Target, the intracellular proteinase inhibitor from an unclassified Candidatus Frackibacter (the sequence may be one domain of the protein): MQNYHGNIVLRAYDPKSKKLTTEKEVPVSVLVGQEQNYDLEVKSLHAQSVATGHLLSLDLYNSGNAFCEPETDLIIKDAEGKFVERVALNLPEGVDRILPLRNQRVVGIAKNLKPGKYTAEINIKNEGKDLISTKKEFKVEAKN
Binder, the starting nanobody (VHH), a single antibody domain: EVQLVESGGGLVQAGGSLRLSCVASGINVKRMAGAWYRQPPGNERDWVATILNENILYADSVKGRFTVSRDNAKNTLYLQMNSLEPEDTATYYCWDVYTDIWGQGTLVTVSS

Folding the sequences together gives this model.
Amino acid sequence: MQNYHGNIVLRAYDPKSKKLTTEKEVPVSVLVGQEQNYDLEVKSLHAQSVATGHLLSLDLYNSGNAFCEPETDLIIKDAEGKFVERVALNLPEGVDRILPLRNQRVVGIAKNLKPGKYTAEINIKNEGKDLISTKKEFKVEAKN
Amino acid sequence: EVQLVESGGGLVQAGGSLRLSCVASGINVKRMAGAWYRQPPGNERDWVATILNENILYADSVKGRFTVSRDNAKNTLYLQMNSLEPEDTATYYCWDVYTDIWGQGTLVTVSS
Repeated sequence: MQNYHGNIVLRAYDPKSKKLTTEKEVPVSVLVGQEQNYDLEVKSLHAQSVATGHLLSLDLYNSGNAFCEPETDLIIKDAEGKFVERVALNLPEGVDRILPLRNQRVVGIAKNLKPGKYTAEINIKNEGKDLISTKKEFKVEAKN
Repeated sequence: EVQLVESGGGLVQAGGSLRLSCVASGINVKRMAGAWYRQPPGNERDWVATILNENILYADSVKGRFTVSRDNAKNTLYLQMNSLEPEDTATYYCWDVYTDIWGQGTLVTVSS
């Protein structure tokens, strides 16, 4: 197994003048002899009280060898298993992927949580395909 | 690495104003889910405000008096505090939700 290094040259052109406006070399490294695998580990889920709702944070780790562009949805159920809310969790603005061997938190706001115990059904897609379906329990604490 | 450094704390009389700064390095402030927390002397840390994308949320105790803003050119998150009361006395912390990084805090003392 051997690492190979090269550059990708990105060129941007003015759509009216057709002149080159930007050229950028992007360094790339490739492992030869391995297939791509998309593997995310779902770590901790946190809830923090904010004015009109709760800020939900989910920690992800890319243990695979390819970057992921995750679409994360939570289906939140109460202690009796009843549906409460669906919450999309997002990467930071301007961040579209999780690189291999990197941690990344995704965040969203839930509006219908009261203090109590919940189960989040966590569904993550990568490039439109289901990658993870798992569950995590979490608590919502009373506001200070 | 990501680092947050608060400044702008100090002593101010009740009714006065103060602006806190949180200078970010290693991350763009526009990509932060930036939050302000405060810890009054001898008490637990309380949430003050959060800015997440287009949403700015405030604790009821500060709503209408405090304002969060960003300056992308200076990579800085601000907390403008107006109509200060002695109960606002605390160490104020900046926090980024996405990275789970806290600053070291800046002390605000409001005298009666």

Residues are numbered sequentially along each chain as shown, so the nanobody numbers follow no antibody scheme. Both the structures and the effects of mutations described here come from computation; they are plausible, but no experiment has verified them.

The nanobody is modelled against a largely greasy patch of the target, formed by strand residues V50, L55, V107 and I109 with A51 in a neighbouring loop. Polar Q48 and positively charged R105 lie on the same strands, and a loop carrying L91, P92 and the acidic E93 borders them. In the starting design, the CDR3 of the binder supplies much of the contact. Its W95 covers target Q48, V97 sits against L55 and V107 while its backbone hydrogen-bonds to R105, Y98 lies over L91, P92 and V107, and D100 forms a salt bridge with R105. From CDR2, binder L52 meets V107 and I109, and L57 meets V50. Framework residue W47 covers V50 and A51, and the R31 side chain in CDR1 hydrogen-bonds to the backbone of E93. The starting design is the first running best, and each mutant is compared with the running best of its moment.

The first mutant carries L52Q and N55V in CDR2 with V97W and D100H in CDR3. The combination is predicted to be strongly damaging, and the running best is unchanged. Before mutation, L52 and V97 cover greasy target residues, N55 makes only slight contact with I109, and D100 pairs with R105. The model finds no settled placement for the mutant, so the new side chains cannot be assigned contacts. One likely factor is that histidine lacks the negative charge with which D100 answers R105, but the four mutations cannot be separated.

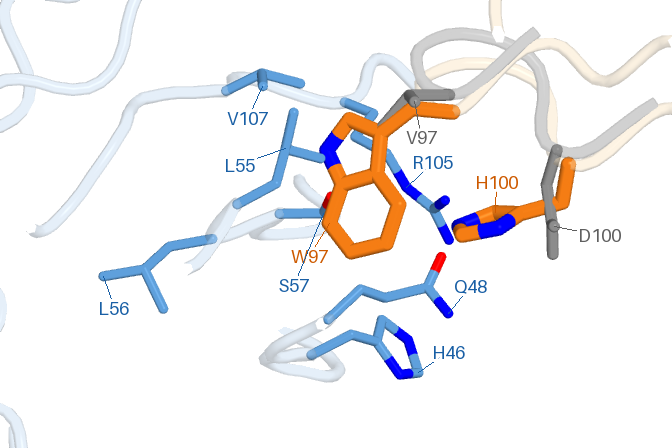
Close-up of V97W and D100H, with the old side chains in gray, the new ones in orange and target residues, including Q48, L55, R105 and V107, in blue. Each close-up shows one of several predicted models, with close polar atoms joined by dashes; the text follows the consensus of the predictions, so the two can differ.

The next mutant combines W95T and V97I, both in CDR3. It is a far poorer predicted binder than the running best, which stays in place. W95 lies against target Q48, and V97 against L55 and V107; what replaces these contacts is unclear, because the mutant has no reliable modelled position. Threonine is much smaller than tryptophan and probably covers less of the target, whereas V97I is a modest change in size. Even so, the pair was tested together and the loss cannot be assigned to either.

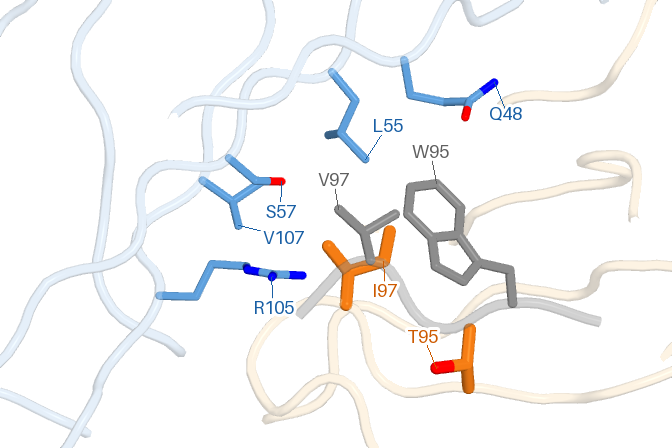
Close-up of V97I and W95T near target residues Q48, L55, S57, R105 and V107.

Y58Q in CDR2 and D100E in CDR3 make up the following mutant. Predicted binding is much weaker, and neither mutation is kept. Y58 has only a marginal contact with target A51, while D100 holds the salt bridge to R105. Glutamate keeps the negative charge, so loss of charge cannot be the explanation here; its longer side chain may fit less well opposite R105. The mutant's own contacts remain undefined, and Y58Q may contribute.

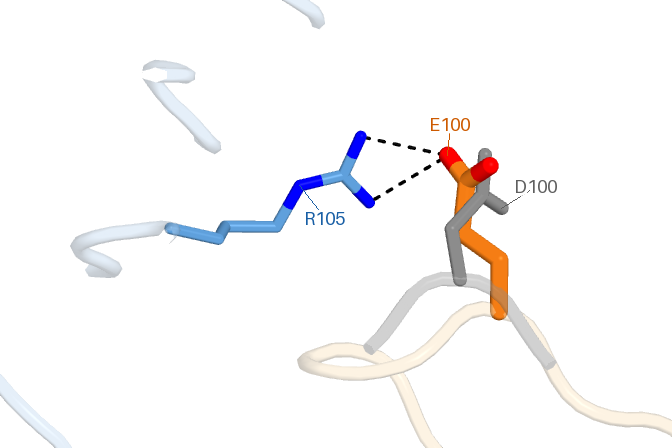
Close-up of D100E beside target residue R105.

Another mutant pairs L57Y in CDR2 with Y98L in CDR3. Together they are predicted to be severely damaging, leaving the running best as it was. L57 rests on target V50, and Y98 on L91, P92 and V107. Leucine at position 98 is still greasy but has no aromatic ring, which may matter against this surface. As the model does not settle on a pose, it shows neither how L98 sits nor whether Y57 finds a place.

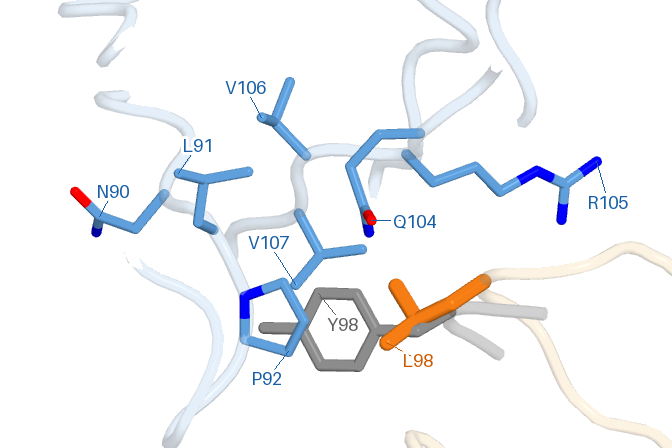
Close-up of Y98L near target residues N90, L91, P92, R105 and V107.

A59H in CDR2 is then tested with D100G in CDR3. This mutant is a far poorer predicted binder, and the running best stands. A59 has no lasting contact with the target, whereas D100 is bonded to R105 by charge. Glycine has no side chain with which to keep that salt bridge, a probable part of the loss. An effect of the bulkier histidine cannot be excluded, since the mutant's arrangement at the site is uncertain.

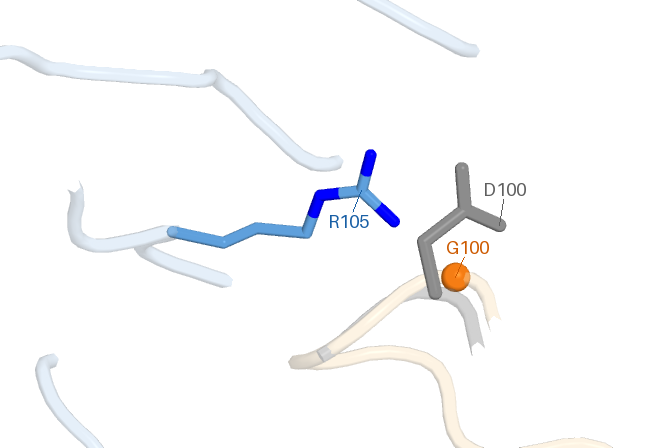
Close-up of D100G beside target residue R105.

The next pair is K30S in CDR1 and Y98S in CDR3. Predicted binding is far weaker than for the running best, so both mutations are dropped. K30 only grazes target E93; Y98 has the larger role, covering L91, P92 and V107. Serine is small and polar, and it probably cannot replace the tyrosine's broad aromatic surface. No dependable contacts can be read for the mutant, and the two mutations are not tested apart.

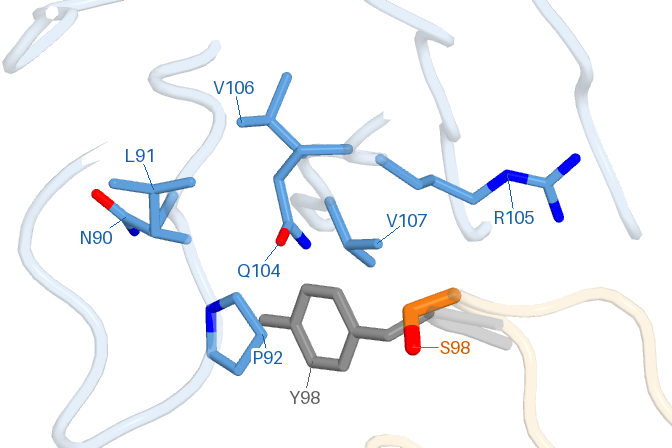
Close-up of Y98S near target residues N90, L91, P92, R105 and V107.

Y98M and D100N alter two CDR3 positions at once. The result is predicted to be strongly damaging, and the running best does not change. The original Y98 lies over L91, P92 and V107 of the target, and D100 forms the salt bridge with R105. Asparagine is close to aspartate in size but uncharged, so it cannot form that salt bridge, which plausibly hurts. Methionine also replaces an aromatic residue, and with the mutant's placement unresolved the two effects stay entangled.

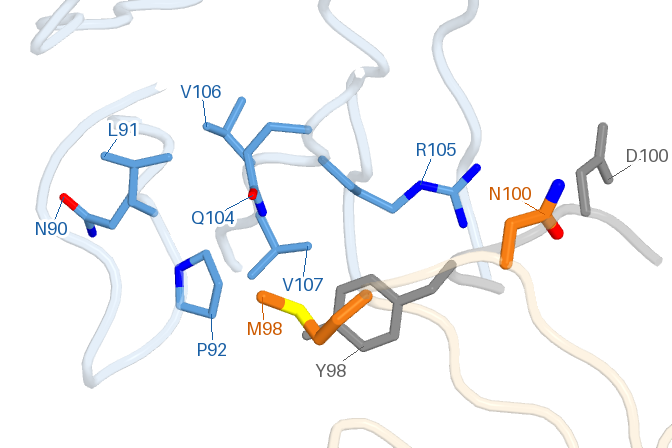
Close-up of Y98M and D100N near target residues L91, P92, R105 and V107.

L52Y and L57F are both in CDR2. This mutant is a better predicted binder, and it becomes the running best with both mutations carried forward. L52 touched target V107 and I109; Y52 covers these and L55, and its side chain hydrogen-bonds to the backbone of V107. L57 met only V50, whereas F57 also reaches A51 and I109. Larger aromatic side chains probably cover more of this greasy patch. Elsewhere, binder T50 now touches V50 and Y98 touches R105, while V97 loses V107. How much each mutation contributes is unknown.

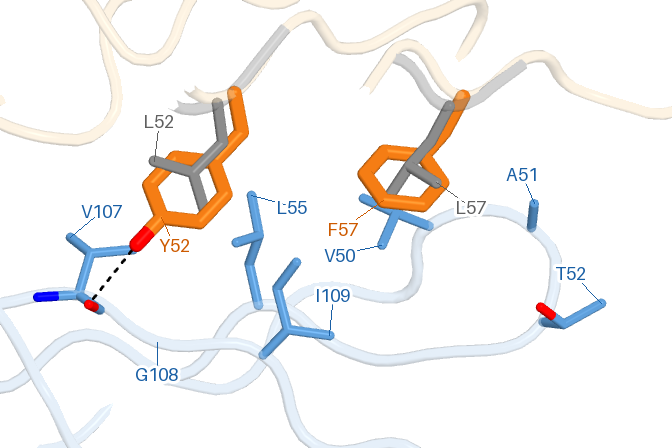
Close-up of L52Y and L57F near target residues V50, A51, L55, V107 and I109.

From this new running best, one mutant carries R31F in CDR1, F57M and Y58T in CDR2, and Y98Q in CDR3. The set is predicted to be severely damaging and is not kept. In the running best, R31 hydrogen-bonds to the E93 backbone, F57 covers V50, A51 and I109, and Y58 has slight contact with A51. Y98 covers L91, P92, R105 and V107, and its side chain hydrogen-bonds to the backbone of N90. Glutamine is polar and lacks the ring, so it may suit the greasy part of that surface poorly. The mutant's contacts cannot be traced, nor can the blame be divided.

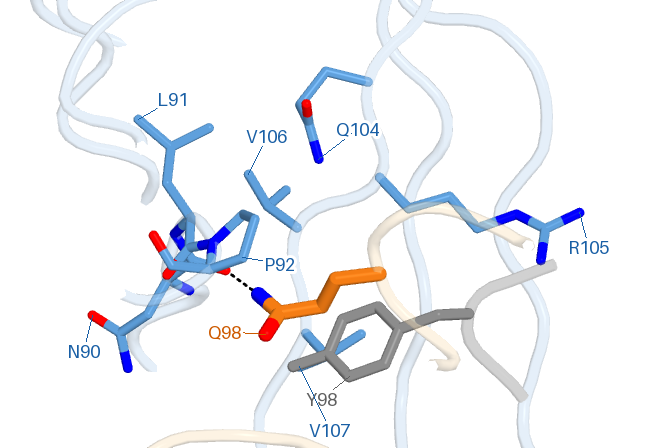
Close-up of Y98Q near target residues N90, L91, P92, R105 and V107.

Y98K and D100E come next, both in CDR3. The mutant is a far poorer predicted binder, and the running best is retained. Y98 spans L91, P92, R105 and V107 and bonds to the backbone of N90, while D100 pairs with R105. Lysine brings a positive charge to a position that touches positively charged R105, and repulsion is a likely cost. D100E preserves the charge but not the length, and its share is unknown because the model offers no firm placement.

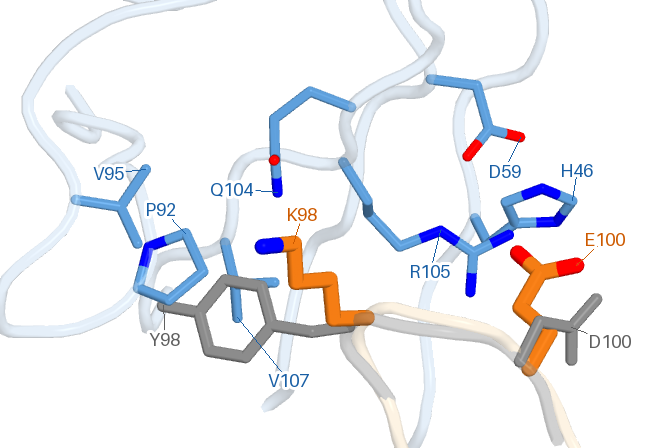
Close-up of Y98K and D100E near target residues P92, Q104, R105 and V107.

The following mutant has R31K in CDR1, Y52N and Y58H in CDR2, and Y98D in CDR3. Predicted binding is again much weaker, and the running best is unaltered. The mutations replace R31, which bonds to the E93 backbone; Y52, which covers L55, V107 and I109 and bonds to the V107 backbone; Y58, a minor neighbour of A51; and Y98, with its broad contact around L91 and P92. Two of the new residues, N52 and D98, are small and polar where aromatic rings met greasy target residues, a probable mismatch. Their actual positions in the mutant are not resolved.

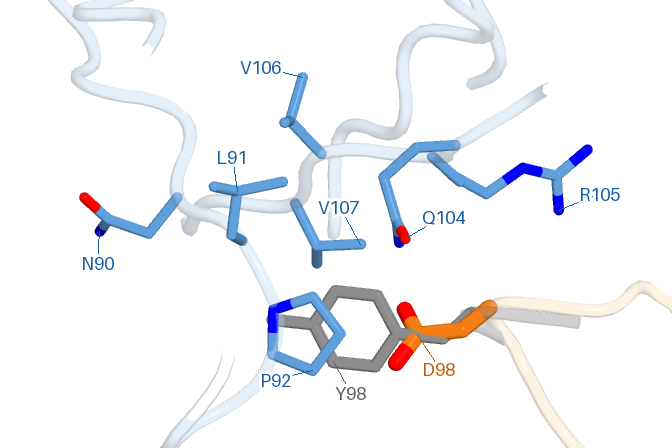
Close-up of Y98D near target residues N90, L91, P92, R105 and V107.

Y52L, F57E and Y58F in CDR2 are combined with D100R in CDR3. This mutant is predicted to be strongly damaging, and none of its mutations is adopted. Y52L restores the starting leucine and gives up the tyrosine's hydrogen bond to the V107 backbone. F57 had covered V50, A51 and I109, Y58 had slight contact with A51, and D100 had paired with R105. D100R sets a positive charge where R105 previously met a negative one, which probably disfavours binding. The pose is too uncertain to show what the other replacements do.

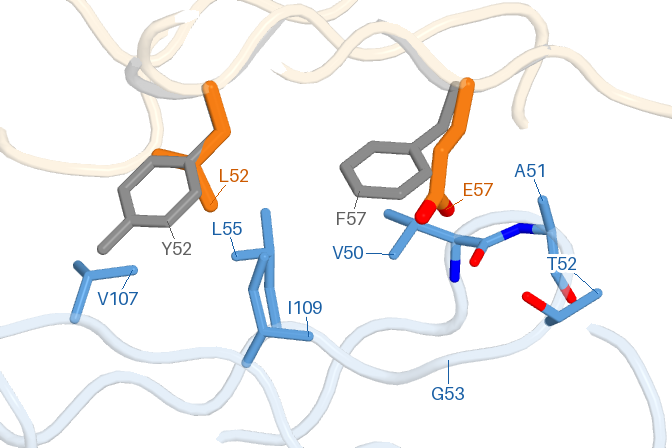
Close-up of Y52L and F57E near target residues V50, A51, L55, V107 and I109.

Another mutant has N28K and K30S in CDR1 with N53R and N55E in CDR2. The four together are predicted to be advantageous; all are carried forward in the new running best. N53 had no lasting target contact, but R53 touches N90, hydrogen-bonds through its side chain to the backbone of L91 and forms a salt bridge with E93. N55 had only grazed I109, and E55 forms a salt bridge with K111. Opposite charges thus meet at both positions, the likeliest source of the gain. S30 stays marginal to E93, and K28, like N28, makes no steady contact. R31 also comes to touch target V95, and Y98 adds a hydrogen bond to the L91 backbone.

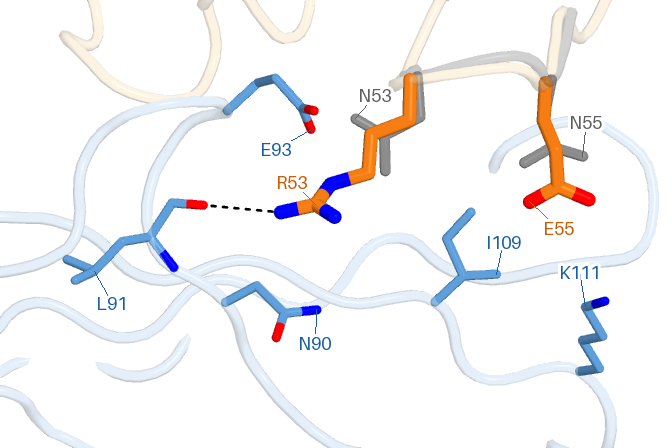
Close-up of N53R and N55E near target residues N90, L91, E93, I109 and K111.

Y52R and Y98R, in CDR2 and CDR3, are next tried on this running best. The mutant is a far poorer predicted binder, and both tyrosines are retained. Y52 covers V107 and I109 and bonds to the V107 backbone; Y98 covers L91, P92, R105, V106 and V107 and bonds to the backbones of N90 and L91. Arginine at position 98 probably suffers from like charge near target R105. No trustworthy contacts emerge for either arginine, so their effects cannot be told apart.

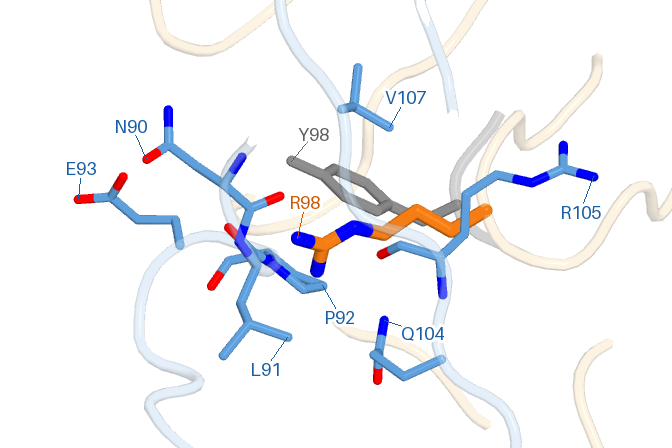
Close-up of Y98R near target residues N90, L91, P92, E93, R105 and V107.

R31K in CDR1, Y58F in CDR2, and V97I and Y98S in CDR3 form the next mutant. They are predicted to be severely damaging as a set, and the running best remains. R31 bonds to the E93 backbone and touches V95, Y58 scarcely meets A51, and V97 lies on L55 with its backbone bonded to R105. Y98 again has the most extensive contact, reaching from N90 and L91 to R105 and V107. Serine's small size probably leaves much of that surface uncovered. The other three mutations are milder, but the unsettled model cannot clear them.

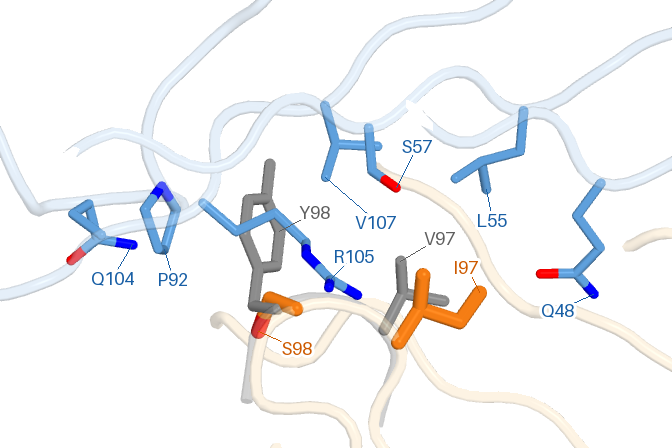
Close-up of Y98S and V97I near target residues L55, P92, R105 and V107.

E54D in CDR2 and V97A in CDR3 follow. Predicted binding is much weaker, and the running best keeps E54 and V97. Here the mutant's contacts can be read, and they change little: A97 still touches L55, its backbone still bonds to R105, and residue 54 still has no steady target contact. Binder R31 loses its contact with V95, which seems too small a change to account for the outcome. Alanine is smaller than valine and may fill the space less fully, but the contacts leave most of the loss unexplained.

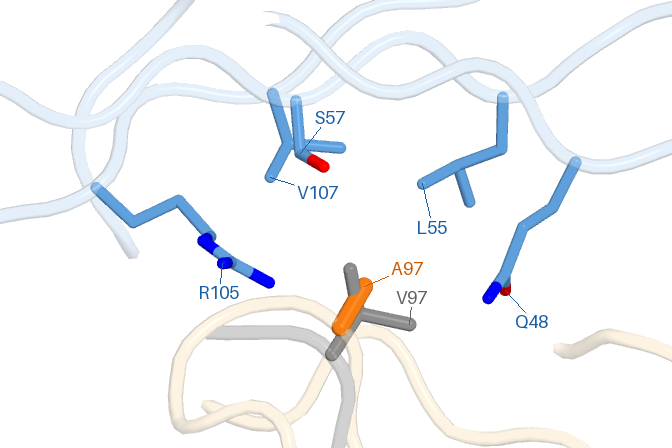
Close-up of V97A near target residues Q48, L55, S57, R105 and V107.

One mutant joins R31K in CDR1, Y52R and R53S in CDR2, and Y98D in CDR3. It is predicted to be strongly damaging, and the running best stands. The replaced residues include R53, with its salt bridge to E93 and bond to the L91 backbone, and R31, which also bonds to the E93 backbone. Y52 and Y98 supply aromatic cover over V107 and its neighbours. Serine has no charge to offer E93, a probable loss, though one of several possible. The modelled position of the mutant is too vague to rank them.

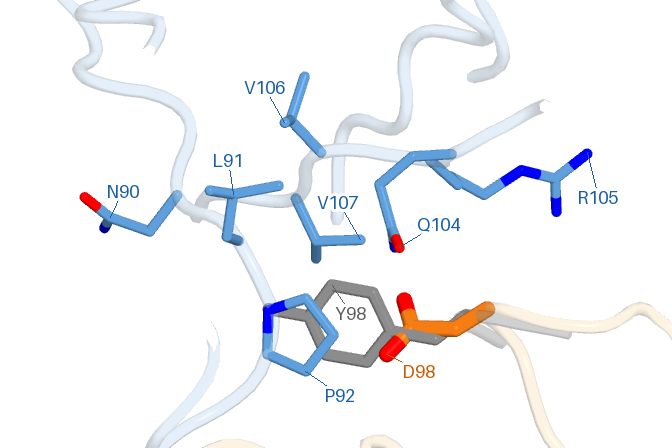
Close-up of Y98D near target residues N90, L91, P92, R105 and V107.

M32D in CDR1 and T99L in CDR3 are also tested together. The mutant is a better predicted binder and becomes the running best, keeping both mutations. M32 had no steady contact, whereas D32 touches E93 and its side chain hydrogen-bonds to that residue's backbone. The added polar contact probably helps, although D32 also brings a negative charge close to that of E93. L99, like T99, has no steady target contact. S30 now touches E93, and Y52 gains a hydrogen bond to N90 and contact with G108. In exchange, R31 loses V95 and Y98 loses V106. Which mutation matters more is not established.

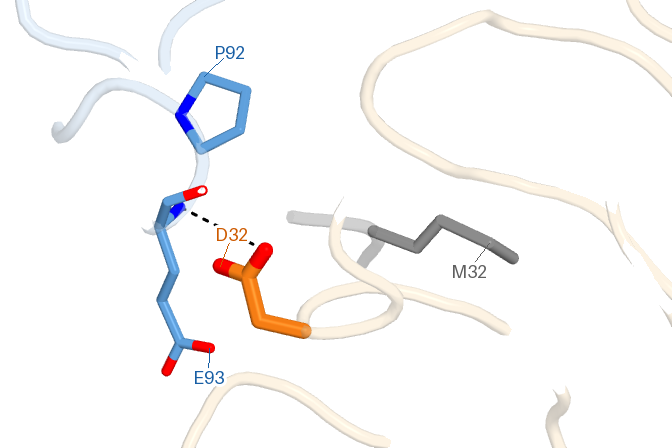
Close-up of M32D near target residues P92 and E93.

This last running best is the overall best design, a far better predicted binder than the starting nanobody: EVQLVESGGGLVQAGGSLRLSCVASGIKVSRDAGAWYRQPPGNERDWVATIYREEIFYADSVKGRFTVSRDNAKNTLYLQMNSLEPEDTATYYCWDVYLDIWGQGTLVTVSS

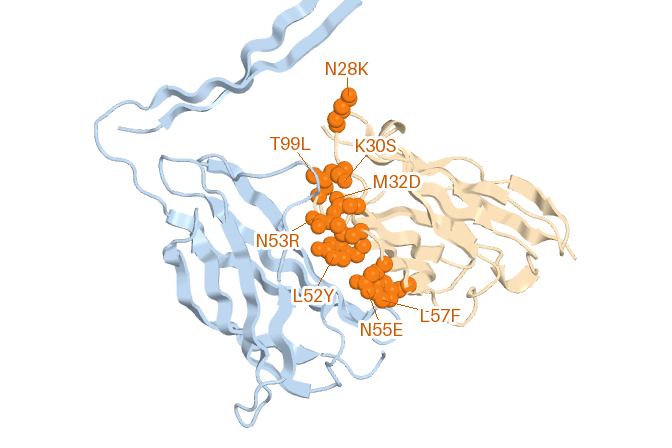
The whole final complex, with the target in pale blue, the binder in pale orange and the side chains that differ from the start shown as orange spheres.

What the predictions favor at this site is an aromatic and greasy centre surrounded by well-placed charge. In CDR2, Y52 and F57 cover the patch around V50, V107 and I109, and W47 and T50 add to it from beside them. Y52 pairs this cover with hydrogen bonding, and the arginine, asparagine and leucine tried in its place all occur in much weaker predicted binders. At position 57, methionine and glutamate fare no better, and an early tyrosine also fails alongside Y98L, so an aromatic ring there is no guarantee.

In CDR3, the predictions favor keeping Y98, which combines a ring over L91, P92 and V107 with hydrogen bonding to the loop backbone. Greasy, small polar and charged replacements all appear in damaging sets. D100 is best left as aspartate opposite target R105: neutral and positive residues, and even glutamate, accompany large predicted losses. V97 tolerates neither larger nor smaller residues in the sets tested, and W95 looks worth keeping on the evidence of one paired mutation. Almost all these mutations came in combination, so the patterns are suggestive, not proof for any single position.

At the rim, charge should answer charge. E55 pairs with K111, and an arginine at position 53 suits the loop of N90, L91 and E93, although in the final model it keeps its contacts there without the salt bridge to E93. Framework R70 makes that salt bridge instead, with N72 hydrogen-bonding to E93 as well. D32 and E54 place negative charge near E93, so D32 is best seen as a useful polar contact with a possible cost, and further acidic residues there look unwise. Above all, the predictions advise against positive charge facing R105 and against small or polar residues where the central aromatic rings lie.